The target is the citrate lyase acyl carrier protein of Streptococcus pyogenes serotype M1.

Target sequence: MDIKQTAVAGSLESSDLMITVSPNDEQTITITLDSSVEKQFGNHIRQLIHQTLVNLKVTAAKVEAVDKGALDCTIQARTIAAVHRAAGIDQYDWKEIDSWNV

Starting nanobody, numbered sequentially along the chain: EVQLLESGGGEVQPGGSLRLSCAASGFTGSISASSWYRQAPGKQREWVSTIYSDGSTRYAESVKGRFTISRDNAKNTLYLQMSSLRAEDTAVYYCATQIETESSGTVDYPTYWGQGTLVTVKP

Modelled complex:
Amino acid sequence: MDIKQTAVAGSLESSDLMITVSPNDEQTITITLDSSVEKQFGNHIRQLIHQTLVNLKVTAAKVEAVDKGALDCTIQARTIAAVHRAAGIDQYDWKEIDSWNV
Amino acid sequence: EVQLLESGGGEVQPGGSLRLSCAASGFTGSISASSWYRQAPGKQREWVSTIYSDGSTRYAESVKGRFTISRDNAKNTLYLQMSSLRAEDTAVYYCATQIETESSGTVDYPTYWGQGTLVTVKP
Repeated sequence: MDIKQTAVAGSLESSDLMITVSPNDEQTITITLDSSVEKQFGNHIRQLIHQTLVNLKVTAAKVEAVDKGALDCTIQARTIAAVHRAAGIDQYDWKEIDSWNV
Repeated sequence: EVQLLESGGGEVQPGGSLRLSCAASGFTGSISASSWYRQAPGKQREWVSTIYSDGSTRYAESVKGRFTISRDNAKNTLYLQMSSLRAEDTAVYYCATQIETESSGTVDYPTYWGQGTLVTVKP
């Protein structure tokens, strides 16, 4: 997916993640994370966001995330939503997305 | 300077097997994901498989059950074991490695690409 515009998903509520996805002119993914559980789970949260972007075939994006203790499924769902919005896509391929699981 | 060197490409008959290697050197930081991509003549580059730092793997539907991605951390070498090769697998295969670099709450995942190795499946 090509990231064409800035978009947001999620909220700042407890057990949620707010994620902003923006275009990046460099061919890189940049993730900035502010998490209430940084010391214990920060690397895991970044890896999950990054893995979700790779699964969506994103090669370039700027990602800013604020996590208030979101579960993995919430992190993934918010990332998917933000990426689709940022790519200008409002139709999701749920068959492909569900295929990421074993 | 980060360098990725692919090897193991060649000519093989349908149903044959090949093992591709991608040796990584010259980096600082940790590898977050390593992938194989391929590009057939006149087509867009397509994703084949990824292995993540936690050891989890994913495969494109077209290669699932036939290809196996693996990594040797001691040698910083990525592998793709290809079996039951078909004519449609003919392509230049590229490795791509994303390296995590951290700066106080910000993490960059720059992607480094190899130059590719040709796999040709012919009768």

All structures and effects on binding described here come from computational prediction, so they are plausible guesses and not measurements.

The first step is Tyr52His, in the binder's CDR2, and with it the predicted affinity for the target rises sharply. The starting nanobody cannot be placed on the target with any confidence, whereas the variant settles against a helix, where His52 lies on the target's Gln51 and Val54 and hydrogen bonds to its Asn55. Presumably the smaller ring, with nitrogens able to donate or accept a hydrogen bond, suits this partly polar surface, although there are no reliable tyrosine contacts to compare. This variant becomes the incumbent, the design on which further substitutions are made.

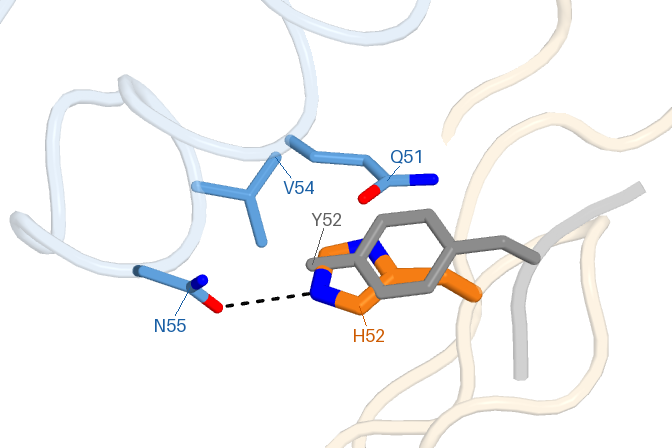
Tyr52His, with the old side chain in gray, the new one in orange, and the target's Gln51, Val54 and Asn55 in blue. These views use one predicted model apiece and draw its polar contacts as dashes; the text goes by what most predictions agree on, which may be fewer bonds.

The Val107Thr variant, altered in CDR3, is expected to bind about as strongly as the incumbent. Valine and threonine both pair through their backbone with Ile31, on a target strand, and both rest against the target's Arg46. Elsewhere, the binder's Thr111 picks up hydrogen bonds while its Ser32 and Thr106 lose theirs, with no evident net effect. Valine stays.

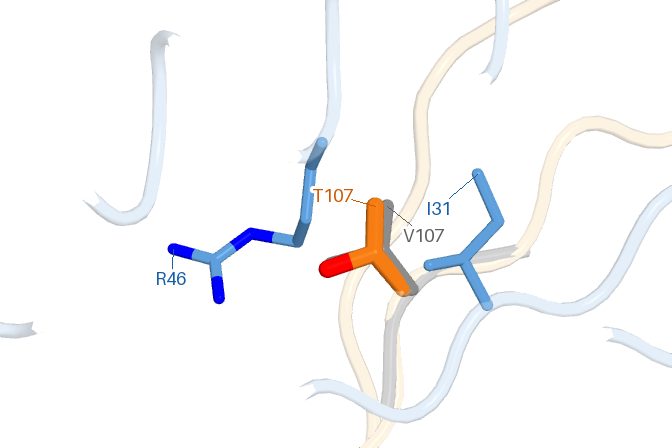
Val107Thr beside the target's Ile31 and Arg46.

As a result of Ser32Tyr, in CDR1, a great deal of predicted affinity is lost. The serine hydrogen bonds to the target's His50, but with tyrosine there the nanobody no longer finds a credible binding position. The likely reading is that a large aromatic ring has no room so close to the helix, and the substitution is dropped.

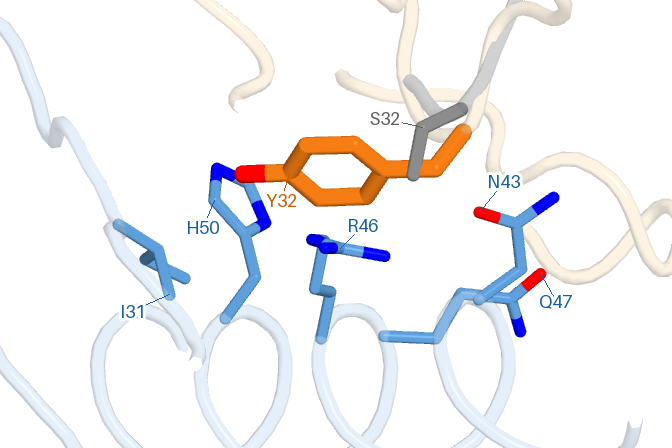
Ser32Tyr, with the old binder laid onto the new pose, and the target's Ile31, Asn43, Arg46, Gln47 and His50.

For Val107Ile, the computed result for binding is parity with the incumbent. Isoleucine keeps valine's backbone hydrogen bond to the target's Ile31 and its contact with Arg46. A few interactions shift elsewhere, but the extra carbon seems to buy nothing, and the incumbent stands.

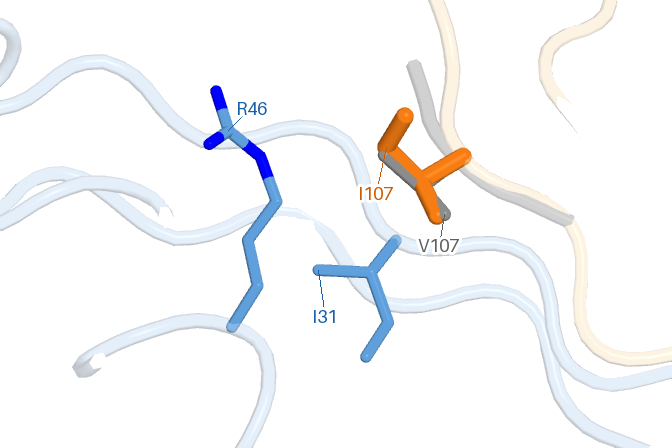
Val107Ile with the target's Ile31 and Arg46.

Val107Met is predicted to be inconsequential for binding. The longer, flexible side chain meets the target's Arg46 just as valine does, and the main chain still pairs with Ile31 of the target. This suggests that the position contributes mostly through its backbone, which each of these residues can supply. Methionine is not carried forward.

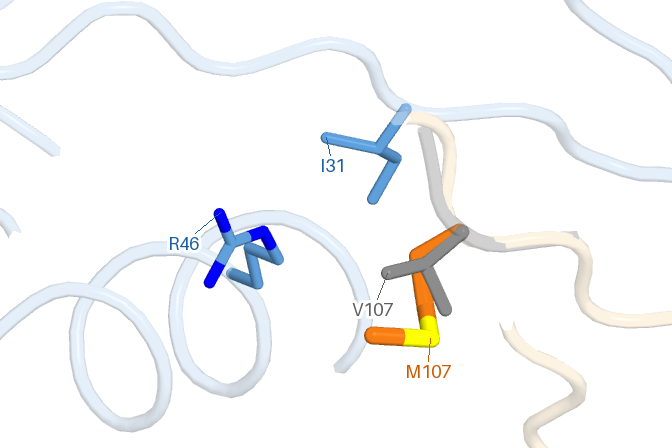
Val107Met next to the target's Ile31 and Arg46.

With His52Thr, back in CDR2, the modelled affinity falls. Where histidine covers the target's Gln51 and Val54 and bonds to Asn55, threonine only grazes Val54 and Asn55. The binder's Ser32 and Asp54 also lose their hydrogen bonds to the helix, and new CDR3 contacts apparently do not compensate. Threonine is probably too short to do the ring's job, so His52 is kept.

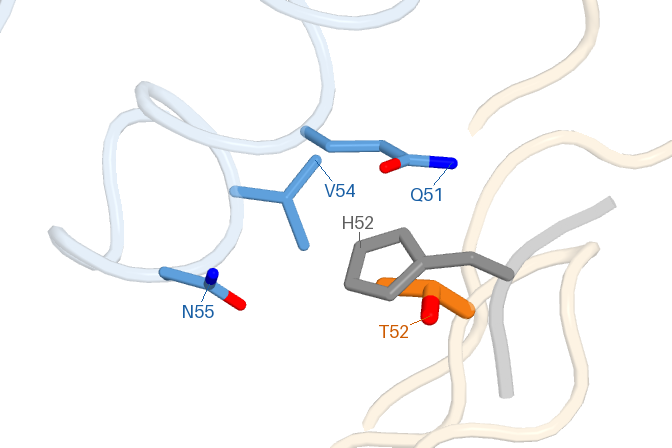
His52Thr facing the target's Gln51, Val54 and Asn55.

The Ser32Val variant is expected to bind about as strongly as the incumbent. Serine's hydrogen bond to the target's His50 gives way to a packing contact with the same residue. Taken with the tyrosine result, this suggests that size matters more here than the hydroxyl does. Serine remains.

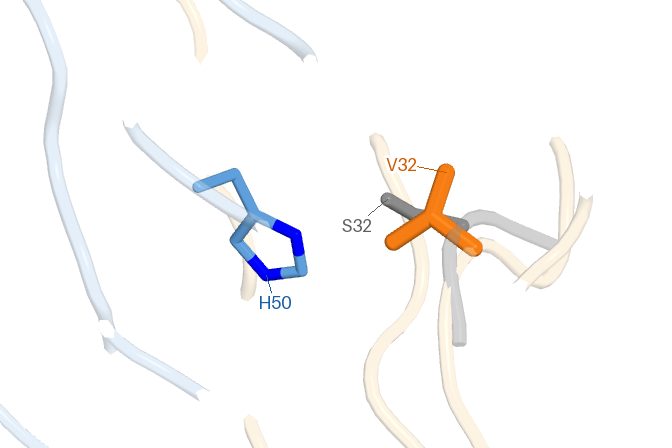
Ser32Val beside the target's His50.

The next step, Arg58Tyr in CDR2, costs a large amount of predicted affinity. Arginine hydrogen bonds to both the side chain and the backbone of the target's Asn55, lies against that residue and Trp100, and forms a salt bridge with Glu96, though it sits near the like charge of the target's Lys57. With tyrosine, no dependable arrangement of the complex emerges. A rigid, neutral ring presumably cannot stand in for a long, flexible cation here, and arginine is retained.

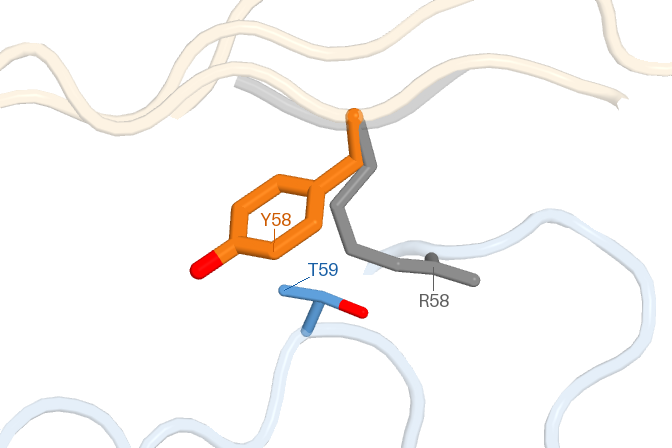
Arg58Tyr, with the old binder laid onto the new pose, and the target's Thr59.

When binding is modelled for Arg58Ser, the result is a loss relative to the incumbent. The nanobody still docks, but serine merely brushes the target's Asn55 and reaches neither Glu96 nor Trp100. Any relief from removing a positive charge near the target's Lys57 appears too small to pay for that, so the substitution is set aside.

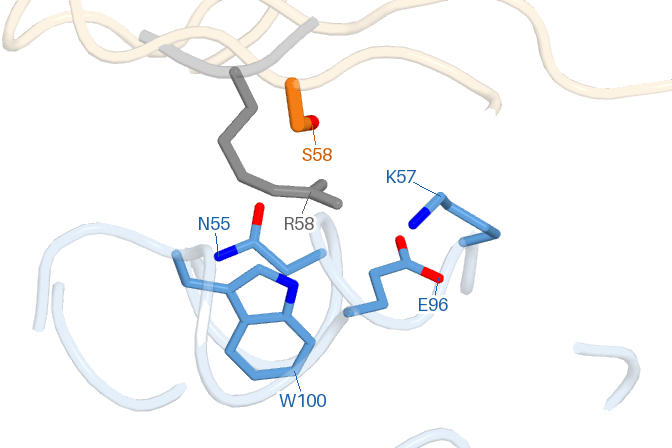
Arg58Ser with the target's Asn55, Lys57, Glu96 and Trp100.

Asp108Thr, in CDR3, is predicted to benefit binding. Aspartate lies against the target's Thr30, whereas threonine makes contact with its Thr28; elsewhere, the binder's Asp54 gives up a hydrogen bond to the target's Gln51. Threonine is beta-branched and favors an extended backbone, which may suit a segment running alongside a target strand, and it is easier to strip of water than a carboxylate. The design carrying His52 and Thr108 is the new incumbent.

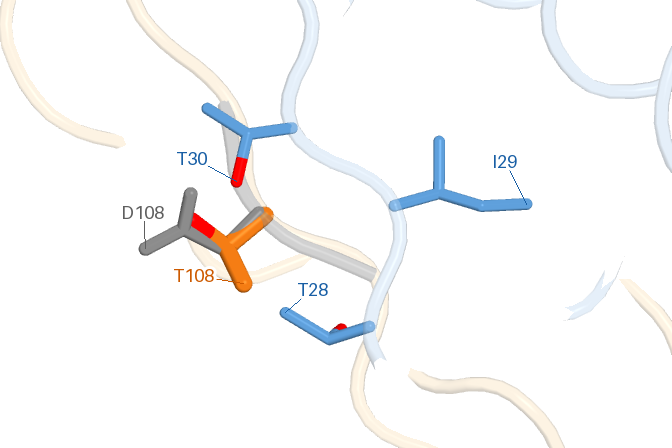
Asp108Thr alongside the target's Thr28, Ile29 and Thr30.

With Val107Thr, now made next to Thr108, the predicted affinity rises. The backbone hydrogen bond to the target's Ile31 persists and valine's contact with the target's Arg46 disappears, so the contacts do not explain the gain. The same substitution makes no clear difference when the binder has Asp108, which suggests that its value depends on its neighbor and that a neutral result need not hold once the surroundings change. Thr107 joins His52 and Thr108 in the incumbent.

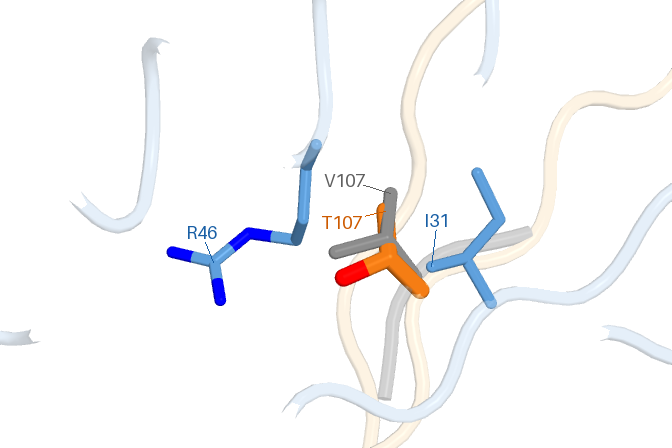
Val107Thr shown with the target's Ile31 and Arg46.

The Thr106Asn variant, also in CDR3, is predicted to bind less strongly. Asparagine reproduces threonine's contact with the target's Thr30 and its hydrogen bond to Thr32. Nearby, the binder's Thr107 gains interactions with the target's Arg46, while the binder's Thr108 loses touch with the target's Thr28. These exchanges give no clear explanation, though asparagine's weaker preference for an extended strand may contribute. Thr106 stays.

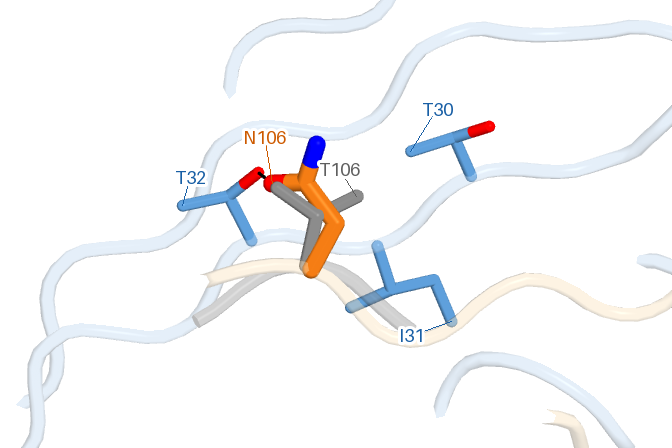
Thr106Asn against the target's Thr30, Ile31 and Thr32.

As a result of Ser32Ala, computed affinity is neither gained nor lost to any clear degree. Alanine cannot make serine's hydrogen bond and only just reaches the target's His50, and the binder's Ala33 slips off the target's Val54. That this costs so little supports the idea that position 32 mainly needs to be small. The incumbent is unchanged.

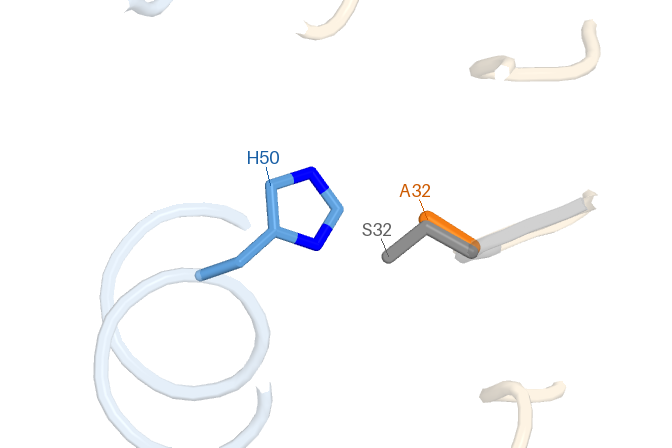
Ser32Ala near the target's His50.

For Ser56Thr, in CDR2, predicted binding comes out level with the incumbent. Either hydroxyl hydrogen bonds to the target's Gln51. Other binder residues gain hydrogen bonds to the target's Gln47 and Gln51, while the binder's Gln98 loses its bond to the target's His50, so a longer roster of polar contacts need not mean a better design. Serine is kept.

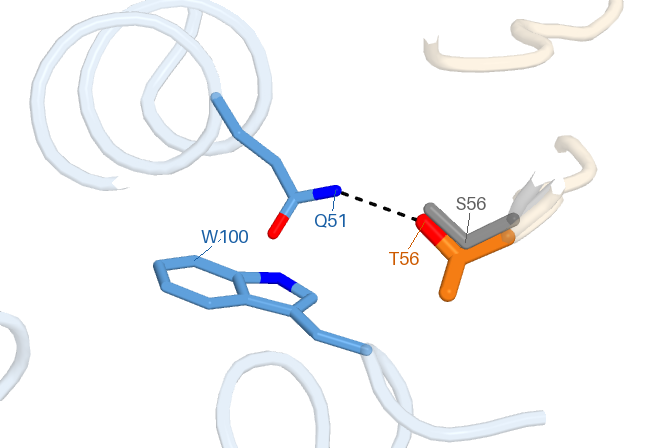
Ser56Thr with the target's Gln51 and Trp100.

Arg58Gln is predicted to harm binding. In the present incumbent, arginine lies against the target's Asn55 and Trp100, forms the salt bridge with Glu96, and hydrogen bonds to the side chain and backbone of Ser99. Glutamine preserves the packing and bonds to the backbone of the target's Trp100, but the links to Glu96 and Ser99 are gone. Arginine's charge and reach therefore seem to matter beyond simple packing, and it stays.

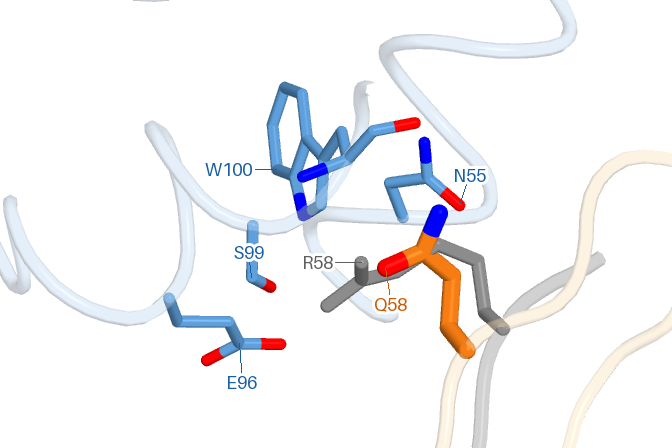
Arg58Gln among the target's Asn55, Glu96, Ser99 and Trp100.

With Tyr109Ser, in CDR3, the expected affinity falls steeply. Tyrosine's main chain hydrogen bonds to the target's Thr28 and Ile29, and the residue nestles against Ile29, Ile31 and His50, bridging the target's strand and helix. The serine variant has no convincing placement on the target. Since serine could in principle make the same backbone bonds, the missing ring is the likely cause. Tyr109 is retained.

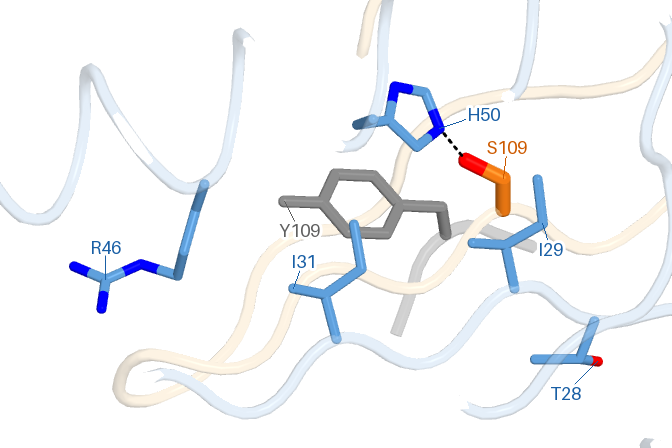
Tyr109Ser with the target's Thr28, Ile29, Ile31, Arg46 and His50.

The best design overall carries Tyr52His, Val107Thr and Asp108Thr. It is predicted to bind far better than the starting nanobody, although confidence in its modelled interface is only moderate.

Final sequence: EVQLLESGGGEVQPGGSLRLSCAASGFTGSISASSWYRQAPGKQREWVSTIHSDGSTRYAESVKGRFTISRDNAKNTLYLQMSSLRAEDTAVYYCATQIETESSGTTTYPTYWGQGTLVTVKP

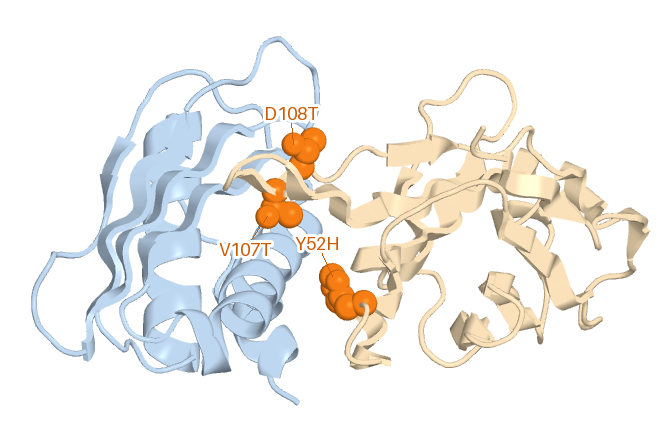
The whole final complex, with the target in pale blue, the binder in pale orange, and the side chains that differ from the start as orange spheres.

The predictions favor a binder that holds both the target's strand from Ile29 to Thr32 and the helix bearing His50 to Asn55. Along the strand, they favor a CDR3 that pairs through its backbone at positions 107 and 109, with threonines at 106 to 108 and the aromatic Tyr109 lying between strand and helix. Binder position 107 tolerates several side chains, and threonine shows an advantage there only once Thr108 is present.

On the helix, the predictions favor a compact, hydrogen-bonding histidine at binder position 52, and a long, positive arginine at 58 that also reaches the target's Glu96, Ser99 and Trp100. Binder position 32 accepts serine, alanine or valine, and 56 accepts serine or threonine. The binder's Ala33, Trp47 and Gln98 also touch the target, but their preferences are untested. The changes most to avoid in the binder are tyrosine at 32, 52 or 58 and removal of the ring at 109, followed by shorter neutral residues at 52 or 58, asparagine at 106 and aspartate at 108.